Side-chain edits in a minibinder against a glutaredoxin domain-containing protein

The target was a glutaredoxin domain-containing protein from Glutamicibacter.

Target sequence: MNVTVFTTTSCQKCRITKRKLDDAKIPYATIDASTKENEPLAAAIRARAEELNTPAEMPYVTVYDEHNVLIADWFSFRPDLINEHILEAN

Starting minibinder: NNFISASKARIAIFIYNQAPHLIQEYFKKYGLDKLSESKQEEFVKESFVNAGKLVLKLKSSSKKEFDREEIISEIKKILDSVLKKVLQ

The two are predicted to dock like this:
Amino acid sequence: MNVTVFTTTSCQKCRITKRKLDDAKIPYATIDASTKENEPLAAAIRARAEELNTPAEMPYVTVYDEHNVLIADWFSFRPDLINEHILEAN
Amino acid sequence: NNFISASKARIAIFIYNQAPHLIQEYFKKYGLDKLSESKQEEFVKESFVNAGKLVLKLKSSSKKEFDREEIISEIKKILDSVLKKVLQ
């Protein structure tokens, strides 16, 4: 299982999301989507929010399986989805 | 199923999801934590710069789908090239 948390500057919901994962001892990667070198990523995240018909409210979280297939992705702080797709799947 | 849709969002999200994990593998494999902080930062930053270029290249492609393993191979080629530059 491969968990990634995409963040932006001054993001309280990002900090809370990371804290919940840290408390559960879940390994994850963090990517700052606000950097200049990551502008193509920031654009893709906005396009994904439009695809999901939801505001692009950070963080953006992705869960991939061991075959690099996307299991779930969501925006904002979603403890329900963390529990369902990360904690209970593990 | 090794293929992902050529949609703009899915390609970029996949590449940017894979890049930090592959960068971490390179740190472990080549002992990059022993480089100066400046060189470590250069490796990471340039790797993400080139990952973004790969996204833009694939976004302009006429392909409908991409092989996940082929994309991972392209990211590894990027990391090899950046590493050579950092180590010279």

All structures, and the effect of each edit on binding, were computed rather than measured.

(1) The binder edit Phe14Ser was predicted to diminish binding greatly. In helix 1, Phe14 had rested against target Tyr64 and Asn68, whereas the serine design could not be placed reliably on the target. A small hydroxyl side chain probably could not replace the ring's broad packing surface. The starting sequence remained the working design.

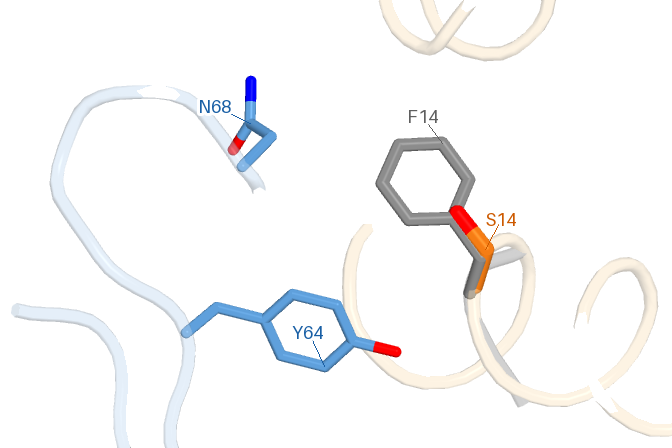
Phe14Ser laid onto the earlier pose beside target Tyr64 and Asn68, with the old side chain gray, the new one orange and target residues blue. The close-ups each come from a single predicted structure, whose polar contacts are dashed; the text goes by what most predictions agree on, which may be fewer bonds.

(2) Lys8Arg, Tyr16Arg and Asn17Glu together ranked far lower and were discarded. All lay in helix 1, where Lys8 had grazed target Ala44, Tyr16 had hydrogen-bonded to the target Glu37 backbone and contacted Asn38 and Leu41, and Asn17 had hydrogen-bonded to target Asn2, Thr4 and Thr62. No dependable pose emerged. Burying new charges may have been costly, but no single edit could be blamed.

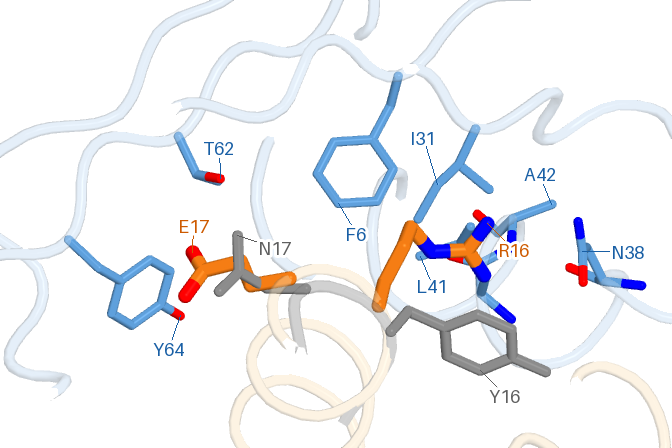
Tyr16Arg and Asn17Glu laid onto the earlier pose, near target Asn38, Leu41, Thr62 and Tyr64.

(3) Asn17Ala was predicted to boost binding and entered the working design. The side-chain hydrogen bonds to target strand residues Asn2, Thr4 and Thr62 disappeared, but alanine still touched target Tyr64 and bonded to Thr4 through its backbone. Binder Ile13 also gained contact with target Ala44. A small nonpolar group may have seated the helix better, without the cost of stripping water from an amide.

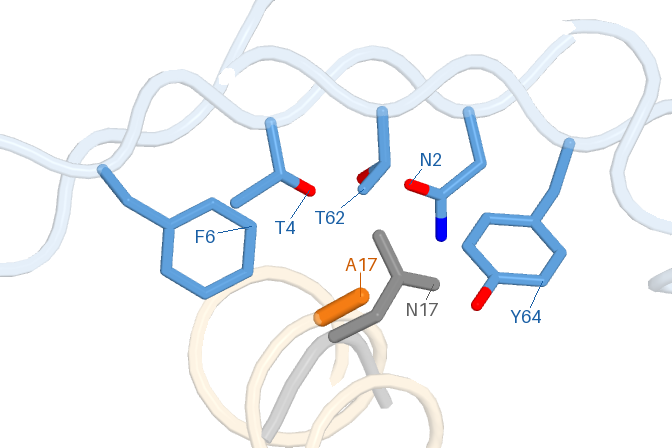
Asn17Ala among target Asn2, Thr4, Phe6, Thr62 and Tyr64.

(4) The design with Arg10Leu, His21Lys and Ser73Lys ranked higher, and all three edits were carried forward. In helix 1, Leu10 lay against target Arg48, where arginine had brought two positive charges close. His21 had hydrogen-bonded to target Asn2, Thr4 and the Val3 backbone, while Lys21 only brushed target Asn2 and Asn68. Position 73, in helix 3, made no lasting contact in either form. Relief of charge repulsion was one possible explanation, but the edits were not separated.

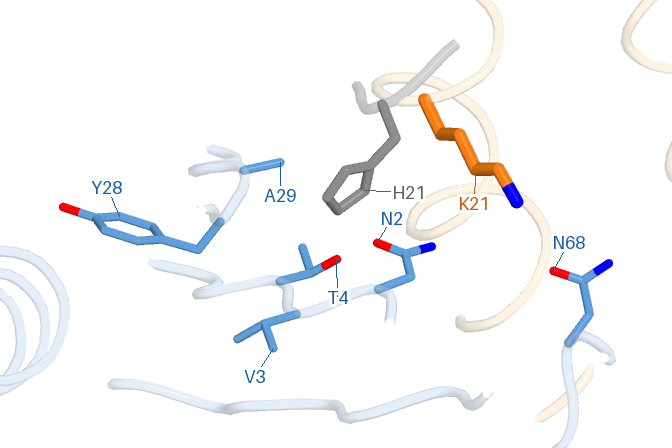
His21Lys with target Asn2, Val3, Thr4, Tyr28, Ala29 and Asn68.

(5) Ile13Leu left predicted affinity about the same and was not adopted. Leucine preserved this helix 1 position's contacts with target Ala44, Arg48 and Tyr60 and added Ile45, while binder Tyr16 exchanged target Asn38 for Phe6. The site between the target's helix and strands appeared to accept either of these equally sized aliphatic groups.

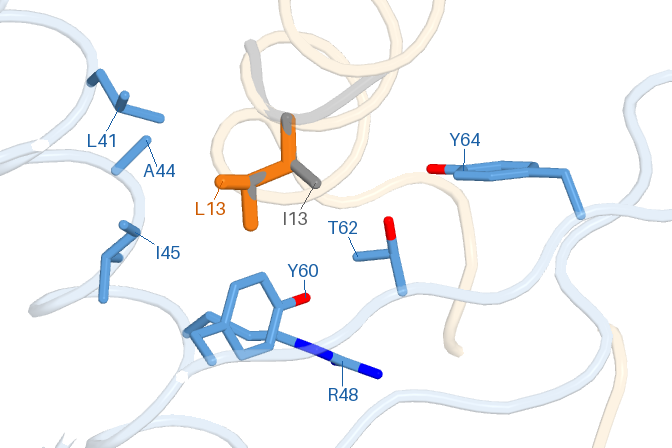
Ile13Leu beside target Ala44, Ile45, Arg48 and Tyr60.

(6) With Ser7Asp, Ile13Leu and Gln18Arg, predicted affinity decreased sharply, and the working design stood. Binder loop residue Ser7 had hydrogen-bonded to target Glu51; aspartate lost that bond and would be expected to repel the carboxylate. In helix 1, Arg18 hydrogen-bonded to target Asn68, as glutamine had. Because Ile13Leu alone had been neutral, suspicion fell on the other two edits or the combination. A new salt bridge from binder Lys45 to target Glu37 did not compensate.

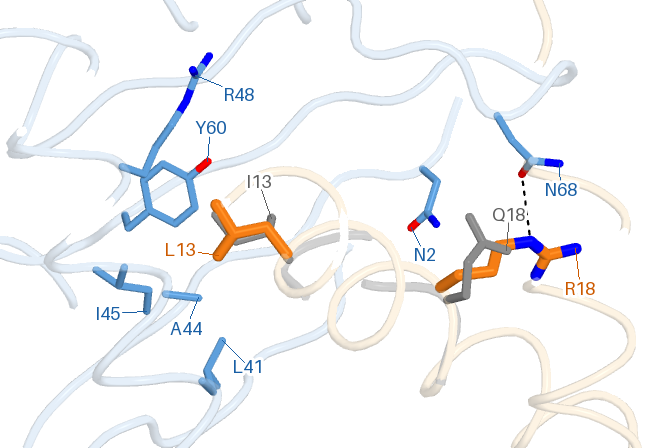
Ile13Leu and Gln18Arg with target Ala44, Arg48, Tyr60 and Asn68.

(7) The Tyr16Leu design was predicted to bind far worse and was set aside. Tyrosine had lain against target Asn38 and Leu41, whereas leucine met Pro40 and Leu41 in a shifted pose. Binder Phe14 also lost its contacts with target Tyr64 and Asn68. The large ring at position 16 therefore seemed to help position the whole of helix 1.

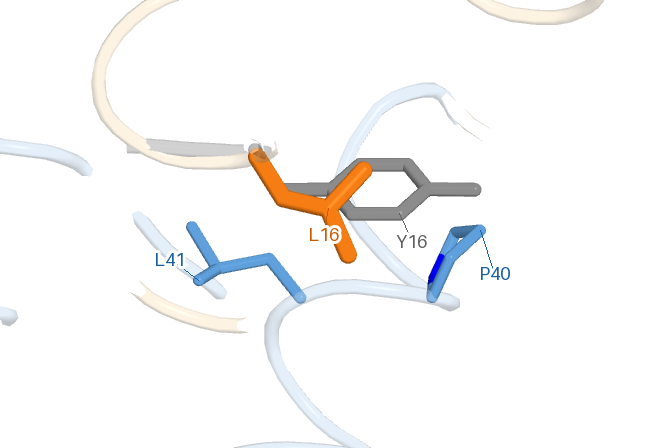
Tyr16Leu near target Pro40 and Leu41, with the old binder laid onto the new pose.

(8) Arg68Lys, in binder helix 3, ranked level with the working design, so arginine stayed. Both side chains hydrogen-bonded to the backbone of target Asn68. Lysine added a bond to the target His67 backbone and gave up contact with Val69. Either long, positively charged donor apparently suited this target loop.

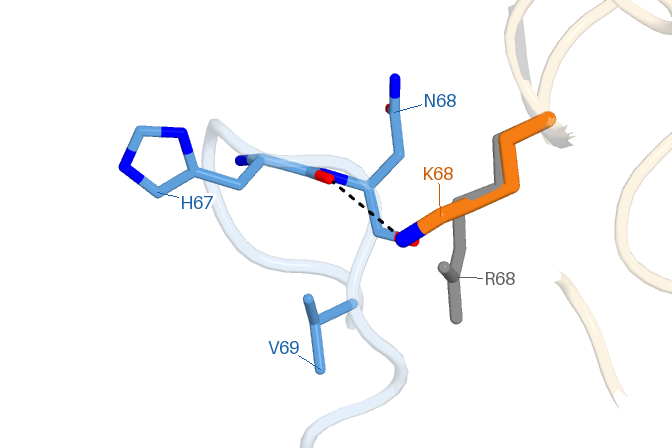
Binder Arg68Lys beside target His67, Asn68 and Val69.

(9) Pairing Pro20Met with Gly52Trp was predicted to diminish binding, and neither was kept. In helix 1, Pro20 had touched target Ala29 and Ile31, but methionine retained only Ile31. In helix 2, tryptophan leaned on target Pro40, which glycine had scarcely reached. Binder Ala17 meanwhile lost its contacts with target Asn2 and Tyr64, suggesting that added bulk at one or both sites disturbed the seating of helix 1.

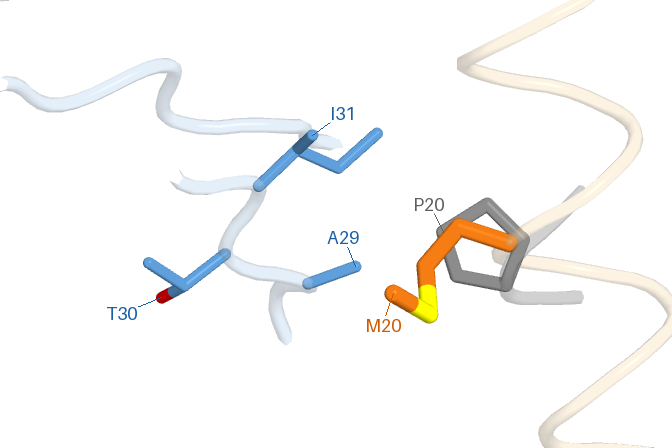
Pro20Met beside target Ala29, Thr30 and Ile31.

(10) Ala9Gly with Tyr16Met ranked lower and was dropped. In helix 1, Ala9 had fitted against Ala44, Ala47 and Arg48 of the target helix, while glycine made only glancing contact with Ala44. Met16 kept target Leu41 but lost Asn38. Both edits removed packing surface, and glycine also tends to destabilize helices, so either could have contributed.

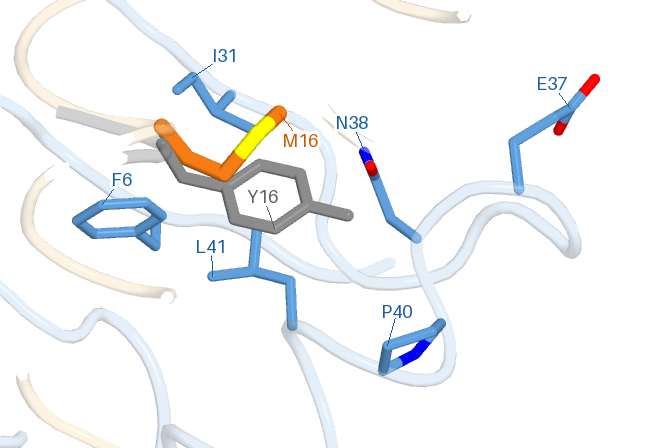
Tyr16Met with target Glu37, Asn38, Pro40 and Leu41.

(11) With Pro20Gly and Lys76Glu, predicted affinity increased, and both joined the working design. Glycine gave up most of proline's contact with target Ala29 and Ile31, yet binder Gln24 gained a hydrogen bond to the target Tyr28 backbone, Lys21 settled against target Asn2, and Ile13 reached target Phe6. Position 76, in helix 3, had no persistent target contact before or after. Removing proline may have let helix 1 fit better, although an indirect effect of the charge reversal could not be excluded.

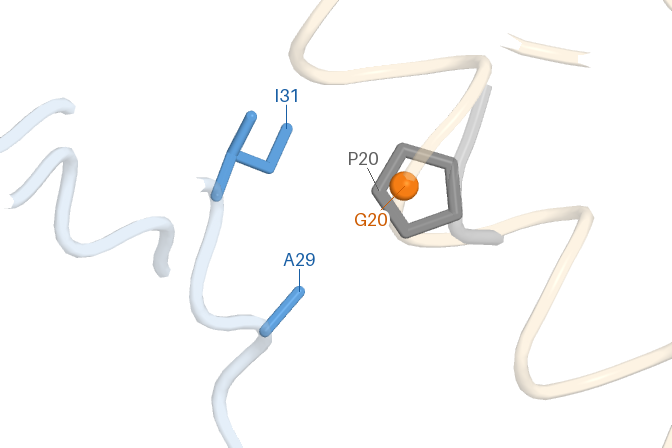
Pro20Gly beside target Ala29 and Ile31.

(12) The design carrying Ile13Tyr and Val49Arg was predicted to bind much worse and was not retained. Tyr13 kept target Arg48 and Tyr60 but lost Phe6 and Ala44, while position 49 in helix 2 touched target Glu37 in both forms. Binder Ser7, Ala9 and Leu10 each lost a contact with the target helix. Tyrosine may have been too large for its site, though Val49Arg was not tested separately.

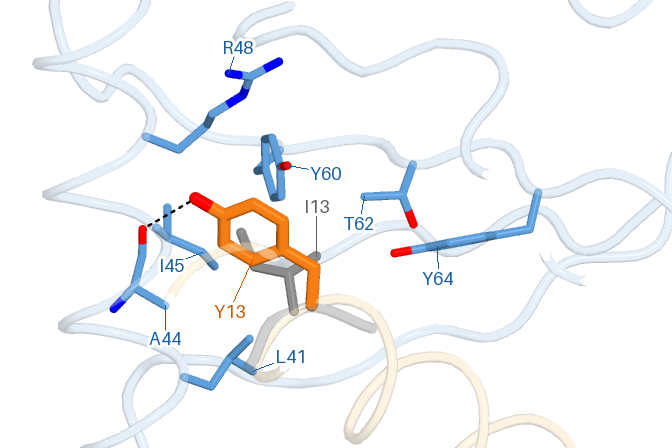
Ile13Tyr among target Ala44, Ile45, Arg48 and Tyr60.

(13) Leu10Arg with Glu69Asp made little difference to predicted binding, and the working design was unchanged. Leucine had contacted target Arg48 and Leu70; the restored arginine lay against Arg48 despite their like charges. Binder position 69, in helix 3, formed no stable contact either way. This weakened the idea that relief of repulsion explained the gain in design 4.

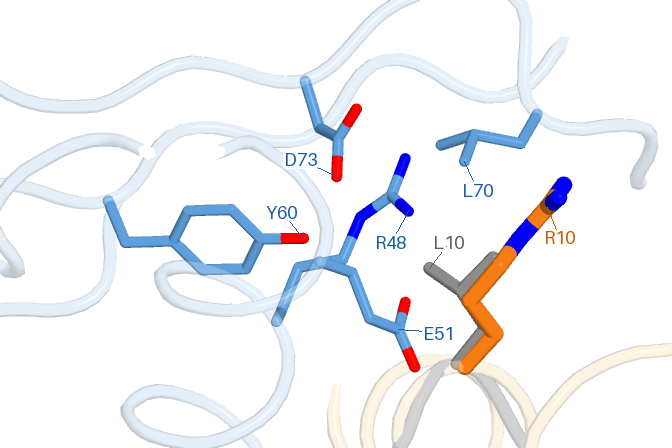
Leu10Arg with target Arg48, Glu51, Leu70 and Asp73.

(14) Leu56Gln ranked about equal to the working design and was not carried forward. Both side chains at this helix 2 position rested on target Pro40, and binder Ile72 picked up a contact with target Asn68. The Pro40 contact seemed not to require a strictly hydrophobic partner at position 56.

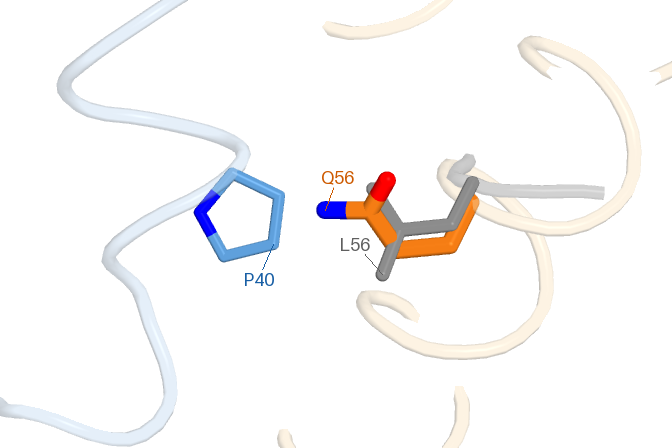
Leu56Gln beside target Pro40.

(15) Ile13Leu, Phe14Ile and Ala17Val together decreased predicted affinity and were rejected. Leu13 lost target Phe6, which Val17 now touched, and Ile14 kept target Tyr64 but lost Asn68. Ile13Leu had been neutral in an earlier working design, so the missing ring at 14 or the added bulk at 17 seemed likelier causes. Those two edits also introduced beta-branched residues, which tend to suit helices less well.

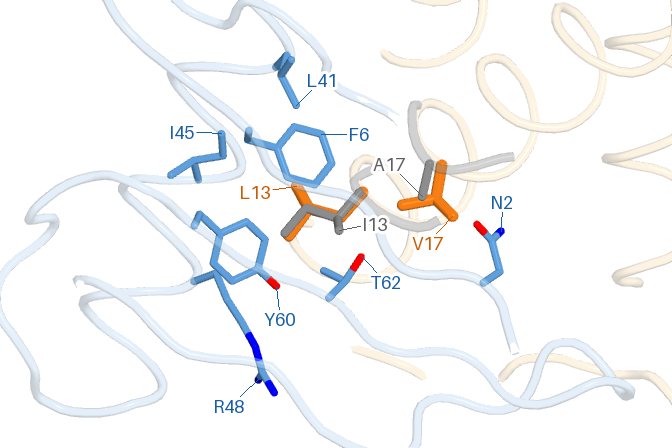
Ile13Leu and Ala17Val with target Asn2, Phe6, Arg48 and Tyr60.

(16) Tyr16Pro with Phe48Glu ranked far lower, leaving the working design in place. Pro16 retained target Leu41 but lost Asn38 and Pro40. In helix 2, Phe48 had covered target Ile31, whereas glutamate found no steady partner. Proline may have distorted helix 1, and a carboxylate is a poor match for isoleucine, but their shares in the loss were unresolved.

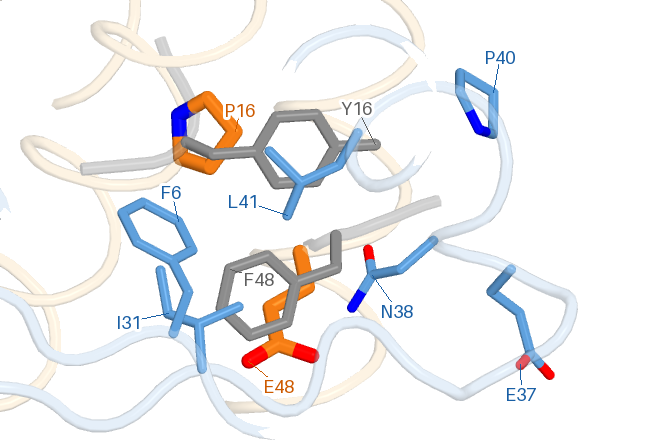
Tyr16Pro and Phe48Glu near target Ile31, Asn38, Pro40 and Leu41.

The best overall was design 11, which carried Arg10Leu, Asn17Ala, Pro20Gly, His21Lys, Ser73Lys and Lys76Glu. It ranked far higher than the start, and its interface was modelled with confidence.

Final sequence: NNFISASKALIAIFIYAQAGKLIQEYFKKYGLDKLSESKQEEFVKESFVNAGKLVLKLKSSSKKEFDREEIIKEIEKILDSVLKKVLQ

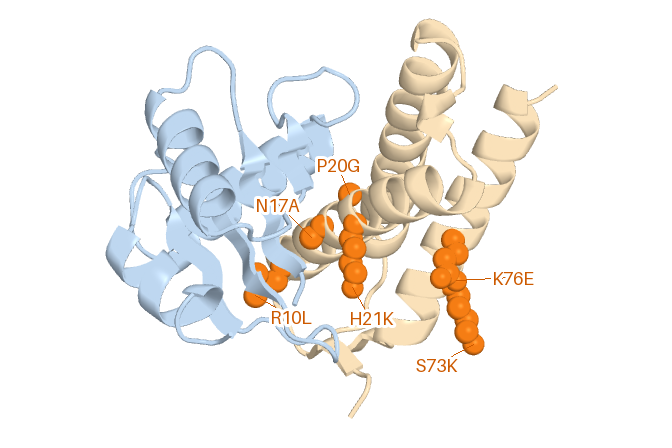
The final complex, with the target pale blue, the binder pale orange and side chains that differ from the start as orange spheres.

The predictions favored an interface carried by binder helix 1. They preferred a medium aliphatic residue at 13 against target Ala44, Arg48 and Tyr60, phenylalanine at 14 against target Tyr64 and Asn68, and tyrosine at 16 against target Asn38, Pro40 and Leu41. At 17, small nonpolar alanine outranked hydrogen-bonding asparagine. Binder Ser7, Ala9, Gly20, Lys21 and Phe48 also belonged to the preferred pattern, though the evidence came only from combined edits. There was more latitude at binder positions 10 (leucine or arginine), 56 (leucine or glutamine) and 68 (arginine or lysine).

The predictions disfavored every design that removed the ring at binder position 14 or 16. Less certainly, they argued against tyrosine at 13, added bulk at 17, 20 or 52, and acidic residues at 7, 17 or 48. Overall, they appeared to reward a well-fitted helix 1 more than additional hydrogen bonds.